# A nanobody against the helical face of a DUF2087 domain

How do you bind a surface where greasy and charged side chains sit shoulder to shoulder? Covering a leucine releases water, which is favorable, but covering the aspartate beside it carries a cost unless that charge finds a partner. This was the problem posed by a largely helical site on a DUF2087 domain-containing protein from a Dehalococcoidia bacterium.

Here is the target: MTTQPNRPEEHIEDPVAALHQRARQLDRLLDDRGRVVRWPKRHKHRQLILDYLIEHIEPRQVMTEREVGALLDSLHTFRDVPLLRRCLVDEGMLERKRDGSAYWRPHRA

And here is the starting nanobody: QVQLQESGGGLVQAGGSLRLSCAASGSKLYIYRVGWYRQAPGKQREFVAISMPGGQFDAGSVKGRFTISRDNAKNTVYLQMNSLEPEDTAVYYCNVKYGFRIYWGQGTQVTVSA

Predicted structure:
Amino acid sequence: MTTQPNRPEEHIEDPVAALHQRARQLDRLLDDRGRVVRWPKRHKHRQLILDYLIEHIEPRQVMTEREVGALLDSLHTFRDVPLLRRCLVDEGMLERKRDGSAYWRPHRA
Amino acid sequence: QVQLQESGGGLVQAGGSLRLSCAASGSKLYIYRVGWYRQAPGKQREFVAISMPGGQFDAGSVKGRFTISRDNAKNTVYLQMNSLEPEDTAVYYCNVKYGFRIYWGQGTQVTVSA
Repeated sequence: MTTQPNRPEEHIEDPVAALHQRARQLDRLLDDRGRVVRWPKRHKHRQLILDYLIEHIEPRQVMTEREVGALLDSLHTFRDVPLLRRCLVDEGMLERKRDGSAYWRPHRA
Repeated sequence: QVQLQESGGGLVQAGGSLRLSCAASGSKLYIYRVGWYRQAPGKQREFVAISMPGGQFDAGSVKGRFTISRDNAKNTVYLQMNSLEPEDTAVYYCNVKYGFRIYWGQGTQVTVSA
């Protein structure tokens, strides 16, 4: 248990270090074309990837399974579209019809 | 090459609102990481807000008054500035990182009169 008071005379407003660290971590998972280059072991790093991928789908956009697959294929290099699609659905970031004919982002106001 | 153009600055009375835009050109790039910075006369450039997948953060000096949003169809990101104060007077810059490169806009002046 640590407190801030033992850092004397620190009056400079810092950016939120955690968000900046998350940004740097995501940068390490991307190549120079914005493609995800690996599927990391830690859940929090996997979540960064999923957060990144879902941003390529507009909130009101409806896509077929083929369209989602093509998008995901263009955004990563390790050729595992079914993994990424499944993770997005399992995390509740994408929803779909039972027959796979339509995928969309759930929008909760 | 990515080129950024800020716009939307101007003169506004205290308590008012402005919406700054940062439009990217050069190719169809998805802007996944955006920062806004500002520089007042005689001061160093300071962080204002950053947005990336999973969230955004504002500097304490703007404390929830500024919101980053985007329109991917236009390849444009926005900074909605509400409850403006004279201390917000500055040149505002957008900054994006794509791949290994950092790109800066040329800035837009925001002036908040008492």

All the structures and binding outcomes came from computation, and none was measured. Residues are numbered sequentially along each chain, without an antibody numbering scheme. In each round, a script mutated the running best, initially this starting nanobody.

## The three loops at the interface

Round 1 combined Y30->T, Y32->N and F100->M. In the binder's CDR1, Y30 lay against target E55 and H56, while Y32 met target L26, L30 and Y52 and hydrogen-bonded to D27. In CDR3, F100 rested on target D32. Per the model, the trio probably lowered affinity. The variant could not be placed reliably, perhaps because it gave up so much aromatic surface at once.

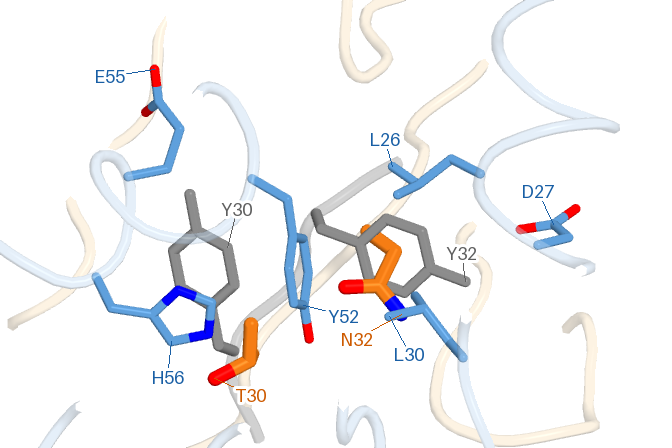
Y32->N and Y30->T overlaid on the earlier pose near target L26, D27, Y52 and H56, with old side chains gray, new ones orange and target residues blue. Dashes in these pictures mark polar contacts in a single prediction; a bond that most other predictions lack is treated as absent in the text.

Round 2 brought Y32->D, F57->H and Y98->V. Besides Y32, this replaced the CDR2 ring covering target P15, V16 and L19, and a CDR3 tyrosine with no lasting contact. As a result, predicted affinity fell. The binding geometry was uncertain, though an aspartate near target D27 is one suspect.

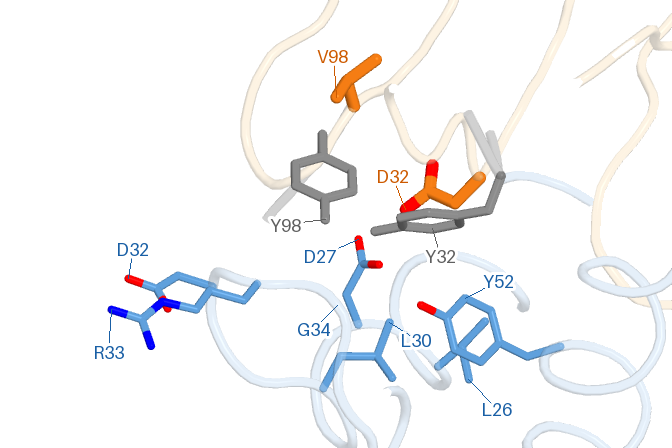
Y32->D and Y98->V with target L26, D27, D32 and Y52.

Round 3 tried G99->K alone, at a CDR3 glycine that grazed target D31 and D32. The binder bearing it underperformed the running best in the prediction. No dependable complex emerged, so nearby acids were apparently not enough to make a lysine useful.

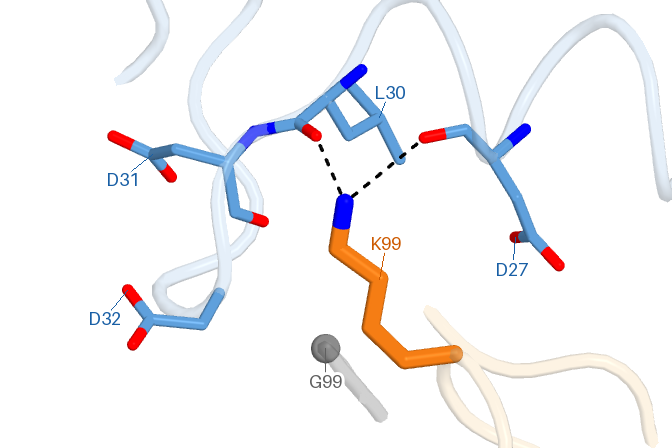
G99->K with target D27, D31 and D32.

Round 4 made Y30->R, P53->M and F100->Y. The binder's Y30 and F100 touched target E55, H56 and D32, and its P53, in CDR2, nestled among target L26, D51, Y52 and E55. This variant was expected to associate less readily than the running best. Its placement was unresolved, and the three mutations cannot be judged separately.

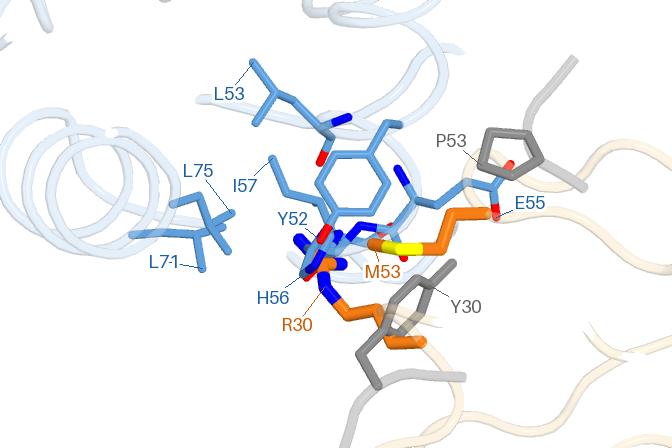
P53->M and Y30->R overlaid on the earlier pose near target Y52, E55 and H56.

Round 5 put G99->D at the glycine skirting target D31 and D32. For predicted binding, it was detrimental, and the model settled on no clear arrangement. Charge repulsion is plausible, but since lysine also lost ground, a disturbed loop shape could underlie both results.

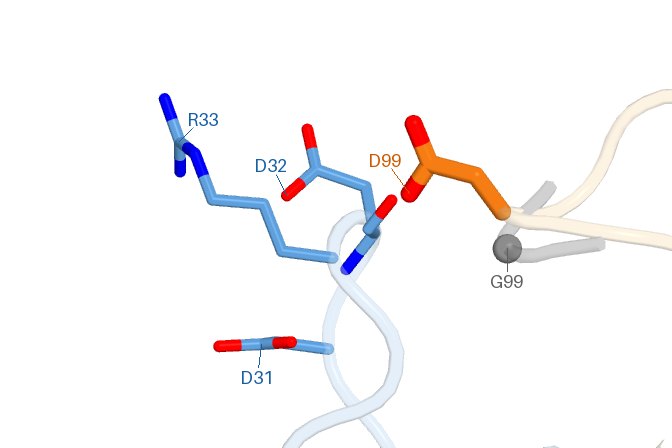
G99->D overlaid on the earlier pose near target D31, D32 and R33.

Round 6 tested F57->I, replacing the ring over target P15, V16 and L19. The model suggested that this lowered affinity. There was no trustworthy structure to inspect, but hydrophobicity alone seemed insufficient, and the ring's breadth may matter.

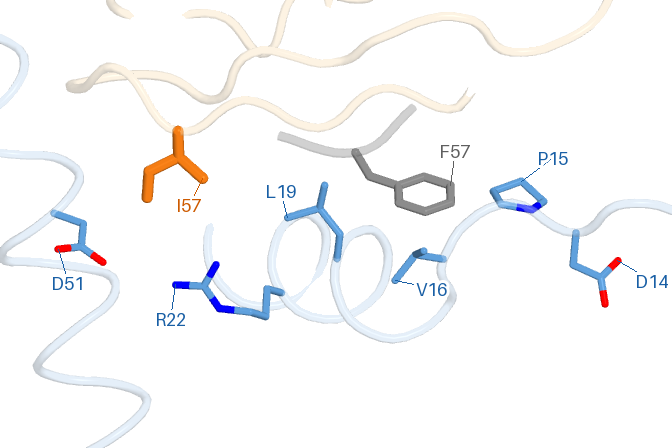
F57->I overlaid on the earlier pose near target P15, V16 and L19.

Round 7 made Y32->I, where the tyrosine reached target L26, L30, Y52 and D27. Affinity was predicted to be lost, and the docking was uncertain. Isoleucine offers neither the ring nor the hydroxyl, which may have mattered in this version of the interface.

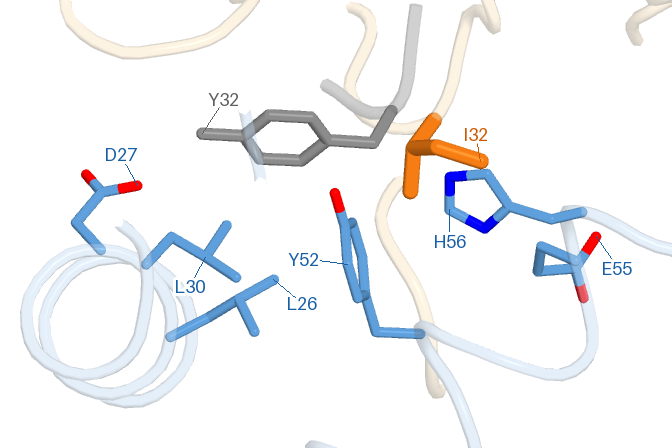
Y32->I with target L26, D27, L30 and Y52.

Round 8 introduced G54->F at a CDR2 glycine that brushed target R22 and D51. The modelled binder underperformed the running best and found no convincing position. The ring may have lacked room, or the turn may need glycine's backbone freedom.

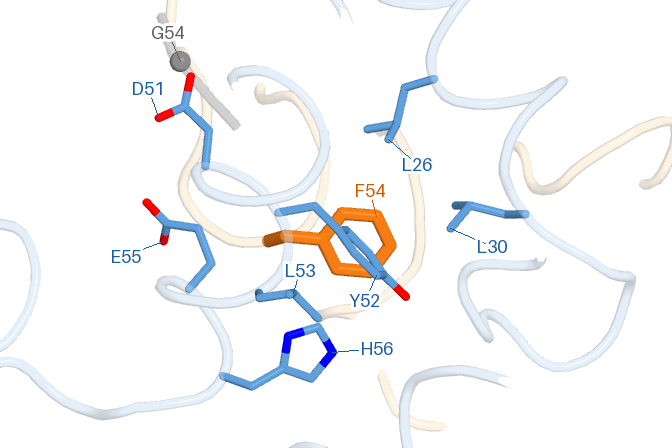
G54->F overlaid on the earlier pose near target D51, Y52 and E55.

Round 9 combined Y30->F, Q56->N and F100->W. The two old rings lay on target E55, H56 and D32, and the glutamine only skimmed target L19. The variant was predicted to associate less readily. With no reliable complex, the cost of these conservative swaps went unexplained.

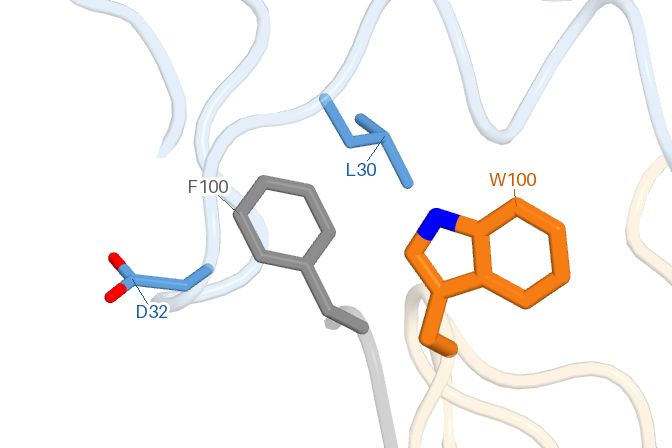
F100->W overlaid on the earlier pose near target L30 and D32.

Round 10 placed F57->R over target P15, V16 and L19. In the calculation this was detrimental, and it left the binder's position in doubt. Together with the isoleucine result, it suggested a preference for a broad, nonpolar side chain here.

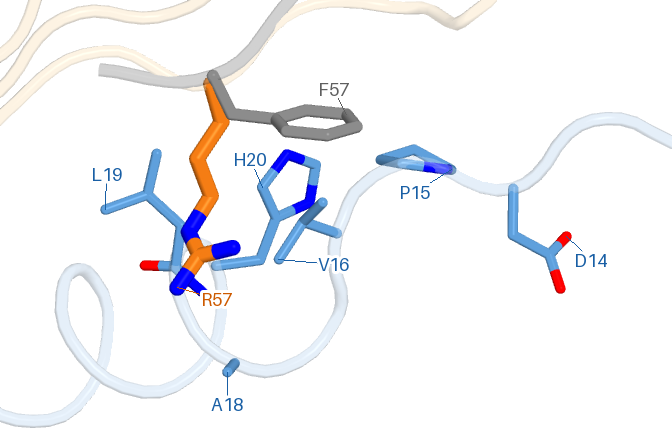
F57->R overlaid on the earlier pose near target P15, V16 and L19.

## CDR1 and its neighbors along the helices

Round 11 tried Y30->N, at the tyrosine against target E55 and H56. Per the model, it probably lowered affinity. No firm geometry emerged, but a small polar amide may cover this spot poorly.

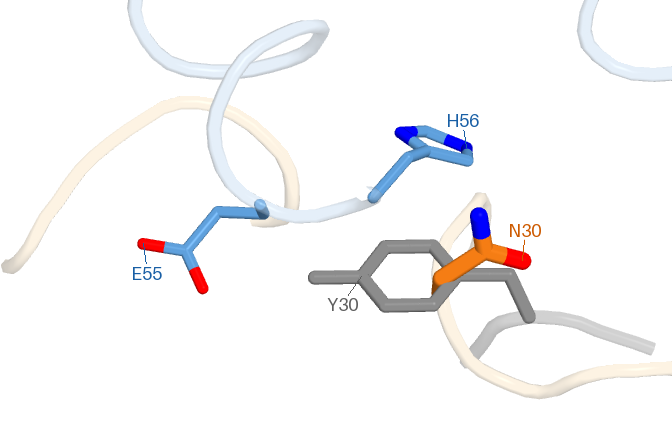
Y30->N overlaid on the earlier pose near target E55 and H56.

Round 12 made R33->L in CDR1, where the arginine touched target A23 and formed a salt bridge with D27. As a result, predicted affinity was gained, and this became the running best. The leucine settled against target H20 and A23, and the whole binder shifted. Binder Y32 lost its hydrogen bond to target D27, while binder M52 left target L26 and binder K97 no longer lay against D27. A snug nonpolar fit was plausibly worth more than the salt bridge, which has to compete with water.

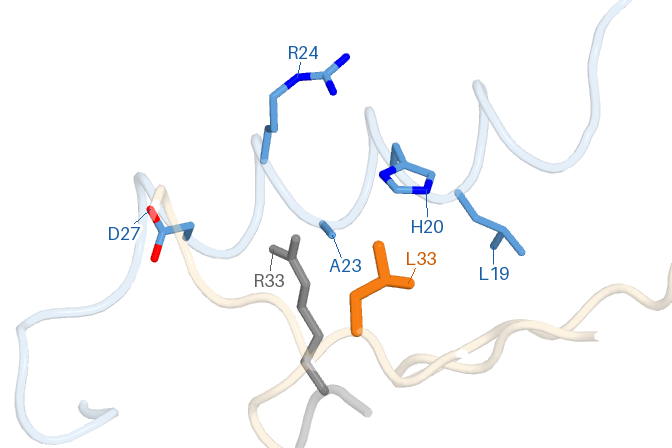
R33->L with target H20, A23 and D27.

Round 13 tested Y30->L, at a tyrosine that now touched only target H56. The binder bearing it was predicted to outperform the running best and was carried forward. The leucine reached target Y52 and E55 as well as H56. Binder L29 met target R33, binder K97 formed a salt bridge with target D27, and the backbone hydrogen bond to target R22 passed from binder P53 to G54. Leucine may have supplied the nonpolar surface that asparagine lacked, in a shape that seated the loop better than tyrosine.

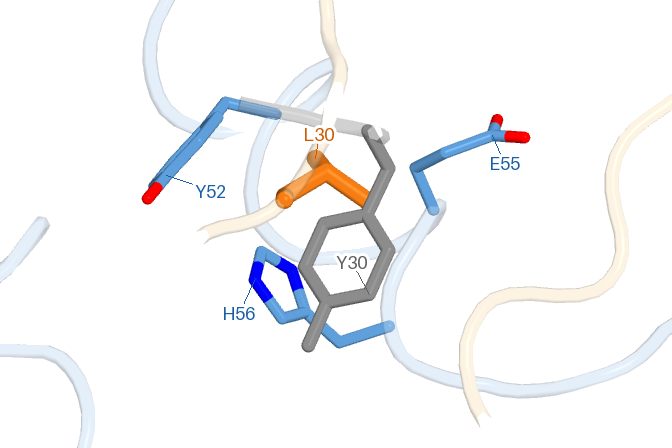
Y30->L with target Y52, E55 and H56.

Round 14 combined L30->I, G55->Y and G99->D. The binder's L30 lay on target Y52, E55 and H56, its G55 skimmed target L19 and R22, and its G99 grazed target D27. This variant was expected to associate far less readily, and it could not be positioned with confidence. The aspartate had already been unfavorable alone, so we cannot single out the isoleucine.

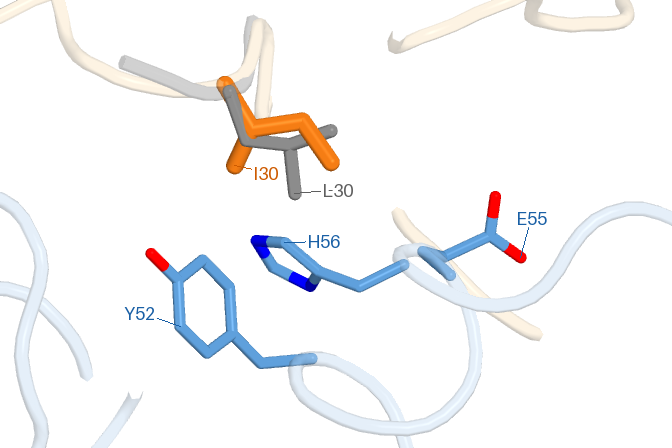
L30->I with target Y52, E55 and H56.

Round 15 made Y32->F. The tyrosine then touched target A23, L26, L30 and Y52 and again hydrogen-bonded to D27. Removing its hydroxyl was detrimental to predicted binding. Phenylalanine kept only target L26 and Y52, and binder G54 lost its bond to target R22. In this setting, the hydroxyl probably helped anchor the ring.

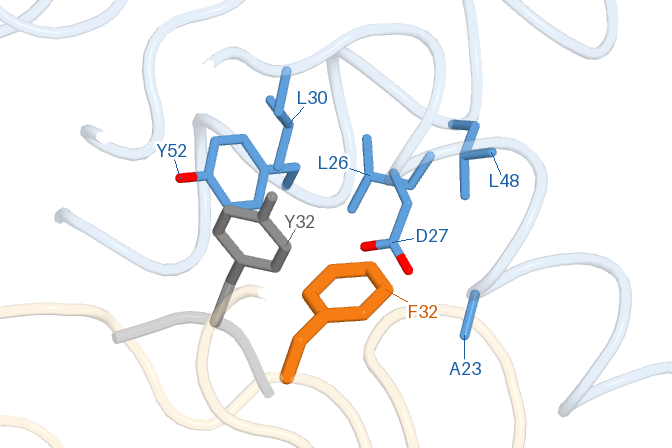
Y32->F with target L26, D27 and Y52.

## Across the site, from CDR2 to CDR3

Round 16 brought P53->L, G55->A and G99->R. The proline sat against target D51, Y52 and E55, while G55 lightly touched target L19 and R22, and G99 target D27. Per the model, the set probably boosted affinity, and it became the running best. Leucine kept the proline's partners, and alanine just brushed L19. Arginine lay along target L30, D31 and D32, hydrogen-bonding to the backbone of L30 and D31. Binder M52 regained target L26, although binder G54 lost its bond to R22 and binder F100 left D31 and D32. Arginine's forked tip may suit this backbone in a way lysine's did not, but the interface had changed since then, and the credit belongs to the set.

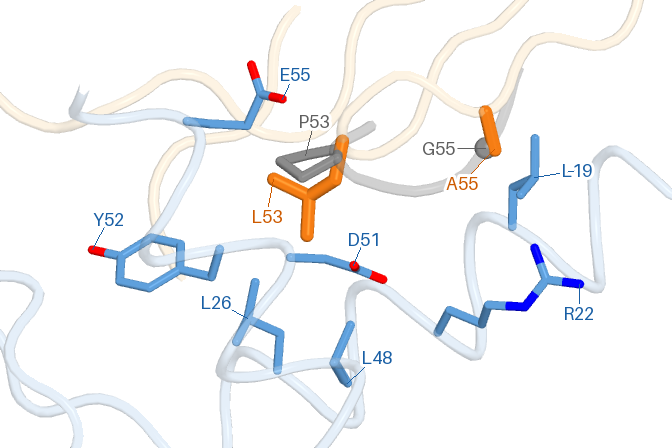
P53->L and G55->A with target L19, D51, Y52 and E55.

Round 17 tried F100->L, at a residue that now leaned on target D27 and hydrogen-bonded to it through the backbone. Predicted affinity was essentially neither gained nor lost, and the running best stayed. The leucine only grazed D27, and binder R99 let go of target L30, so those contacts appeared dispensable.

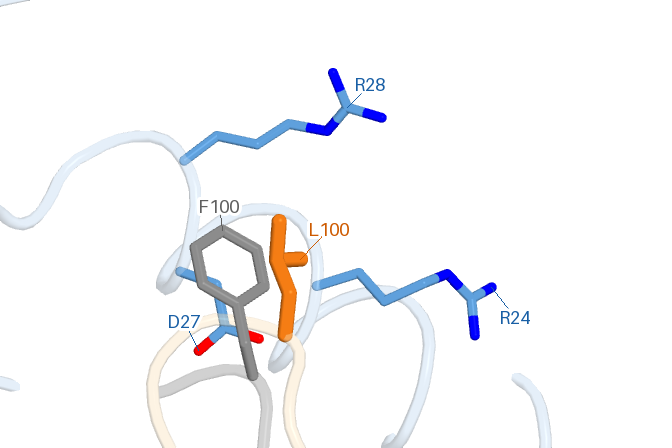
F100->L with target R24, D27 and R28.

Round 18 combined Y32->V, K97->M and F100->L. All three old residues engaged target D27, through a side-chain hydrogen bond, a salt bridge and a backbone hydrogen bond, respectively. The tyrosine also touched target A23, L26, L30 and Y52. In the prediction, this binder outperformed the running best, and it was kept.

Valine held target L26 and Y52, methionine stretched across H20, A23 and R24, and leucine met R24 and D27. Binder L29 added target G34 and binder L33 added target L19, while binder R99 lost its hold on target L30 and its packing against D31. Nonpolar packing seemed to have replaced the polar network around D27. That could explain why the tyrosine was now expendable, though neither valine nor methionine was tried alone.

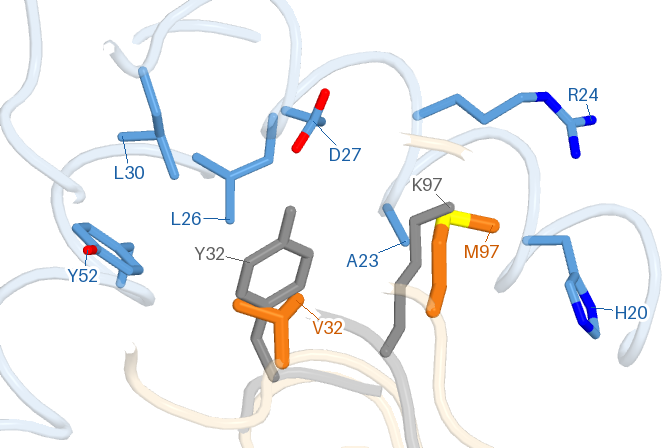
Y32->V and K97->M with target H20, A23, R24, L26 and Y52.

Round 19 made L29->P, L30->S and L53->K. These binder leucines touched, in turn, target R33 and G34, target Y52 and H56, and target D51, Y52 and E55. The variant was predicted to associate less readily than the running best. Proline kept only R33, serine moved to target D32, and lysine kept only Y52, forming no salt bridge with the nearby acids. Binder L100 picked up target R28, but binder F57 lost target V16 and framework N72 lost its hydrogen bond to the backbone of target E55. Thinner nonpolar cover around Y52 is a likely contributor.

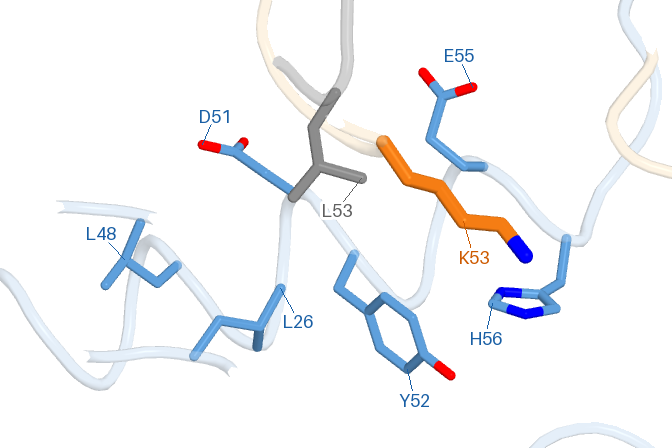
L53->K with target D51, Y52 and E55.

## What this surface asks of a binder

The best design overall came from round 18, and it was predicted to bind far better than the start. It carried Y30->L, Y32->V, R33->L, P53->L, G55->A, K97->M, G99->R and F100->L.

Its sequence was: QVQLQESGGGLVQAGGSLRLSCAASGSKLLIVLVGWYRQAPGKQREFVAISMLGAQFDAGSVKGRFTISRDNAKNTVYLQMNSLEPEDTAVYYCNVMYRLRIYWGQGTQVTVSA

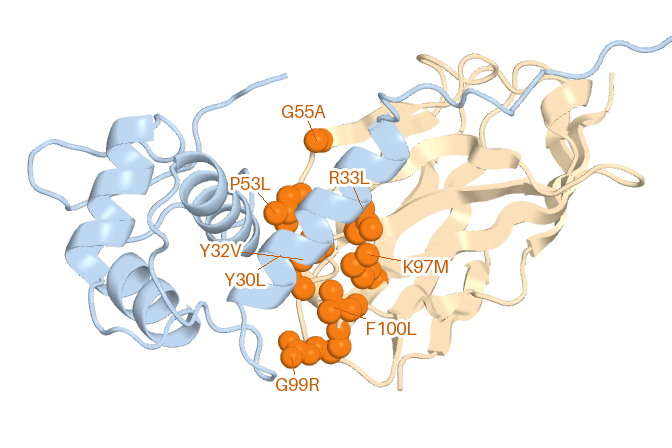
The final complex, with the target pale blue, the binder pale orange and side chains that differ from the start as orange spheres.

The predictions favored a largely aliphatic center. Binder L33, M52 and M97 surrounded target A23 and reached along the helix from L19 to L26, with binder L100 on target R24 and D27. Binder L30, V32 and L53 enclosed target Y52. The leucines at 30 and 33 have the firmest support, since each improved the prediction alone.

At one edge, the predictions favored phenylalanine at binder position 57 over target P15 and V16, with binder F47 and I50 also covering V16. At the other, binder L29 met target R33 and G34, and binder N72 hydrogen-bonded to the backbone of target E55.

They disfavored small polar residues at binder position 30, a bulky ring at 54, isoleucine or arginine at 57, and aspartate or lysine at 99. They also disfavored swapping binder Y32 by itself while the polar network around target D27 was in place. Above all, although this site is rich in charges, the predictions favored well-fitted nonpolar side chains over pairing each charge with its opposite.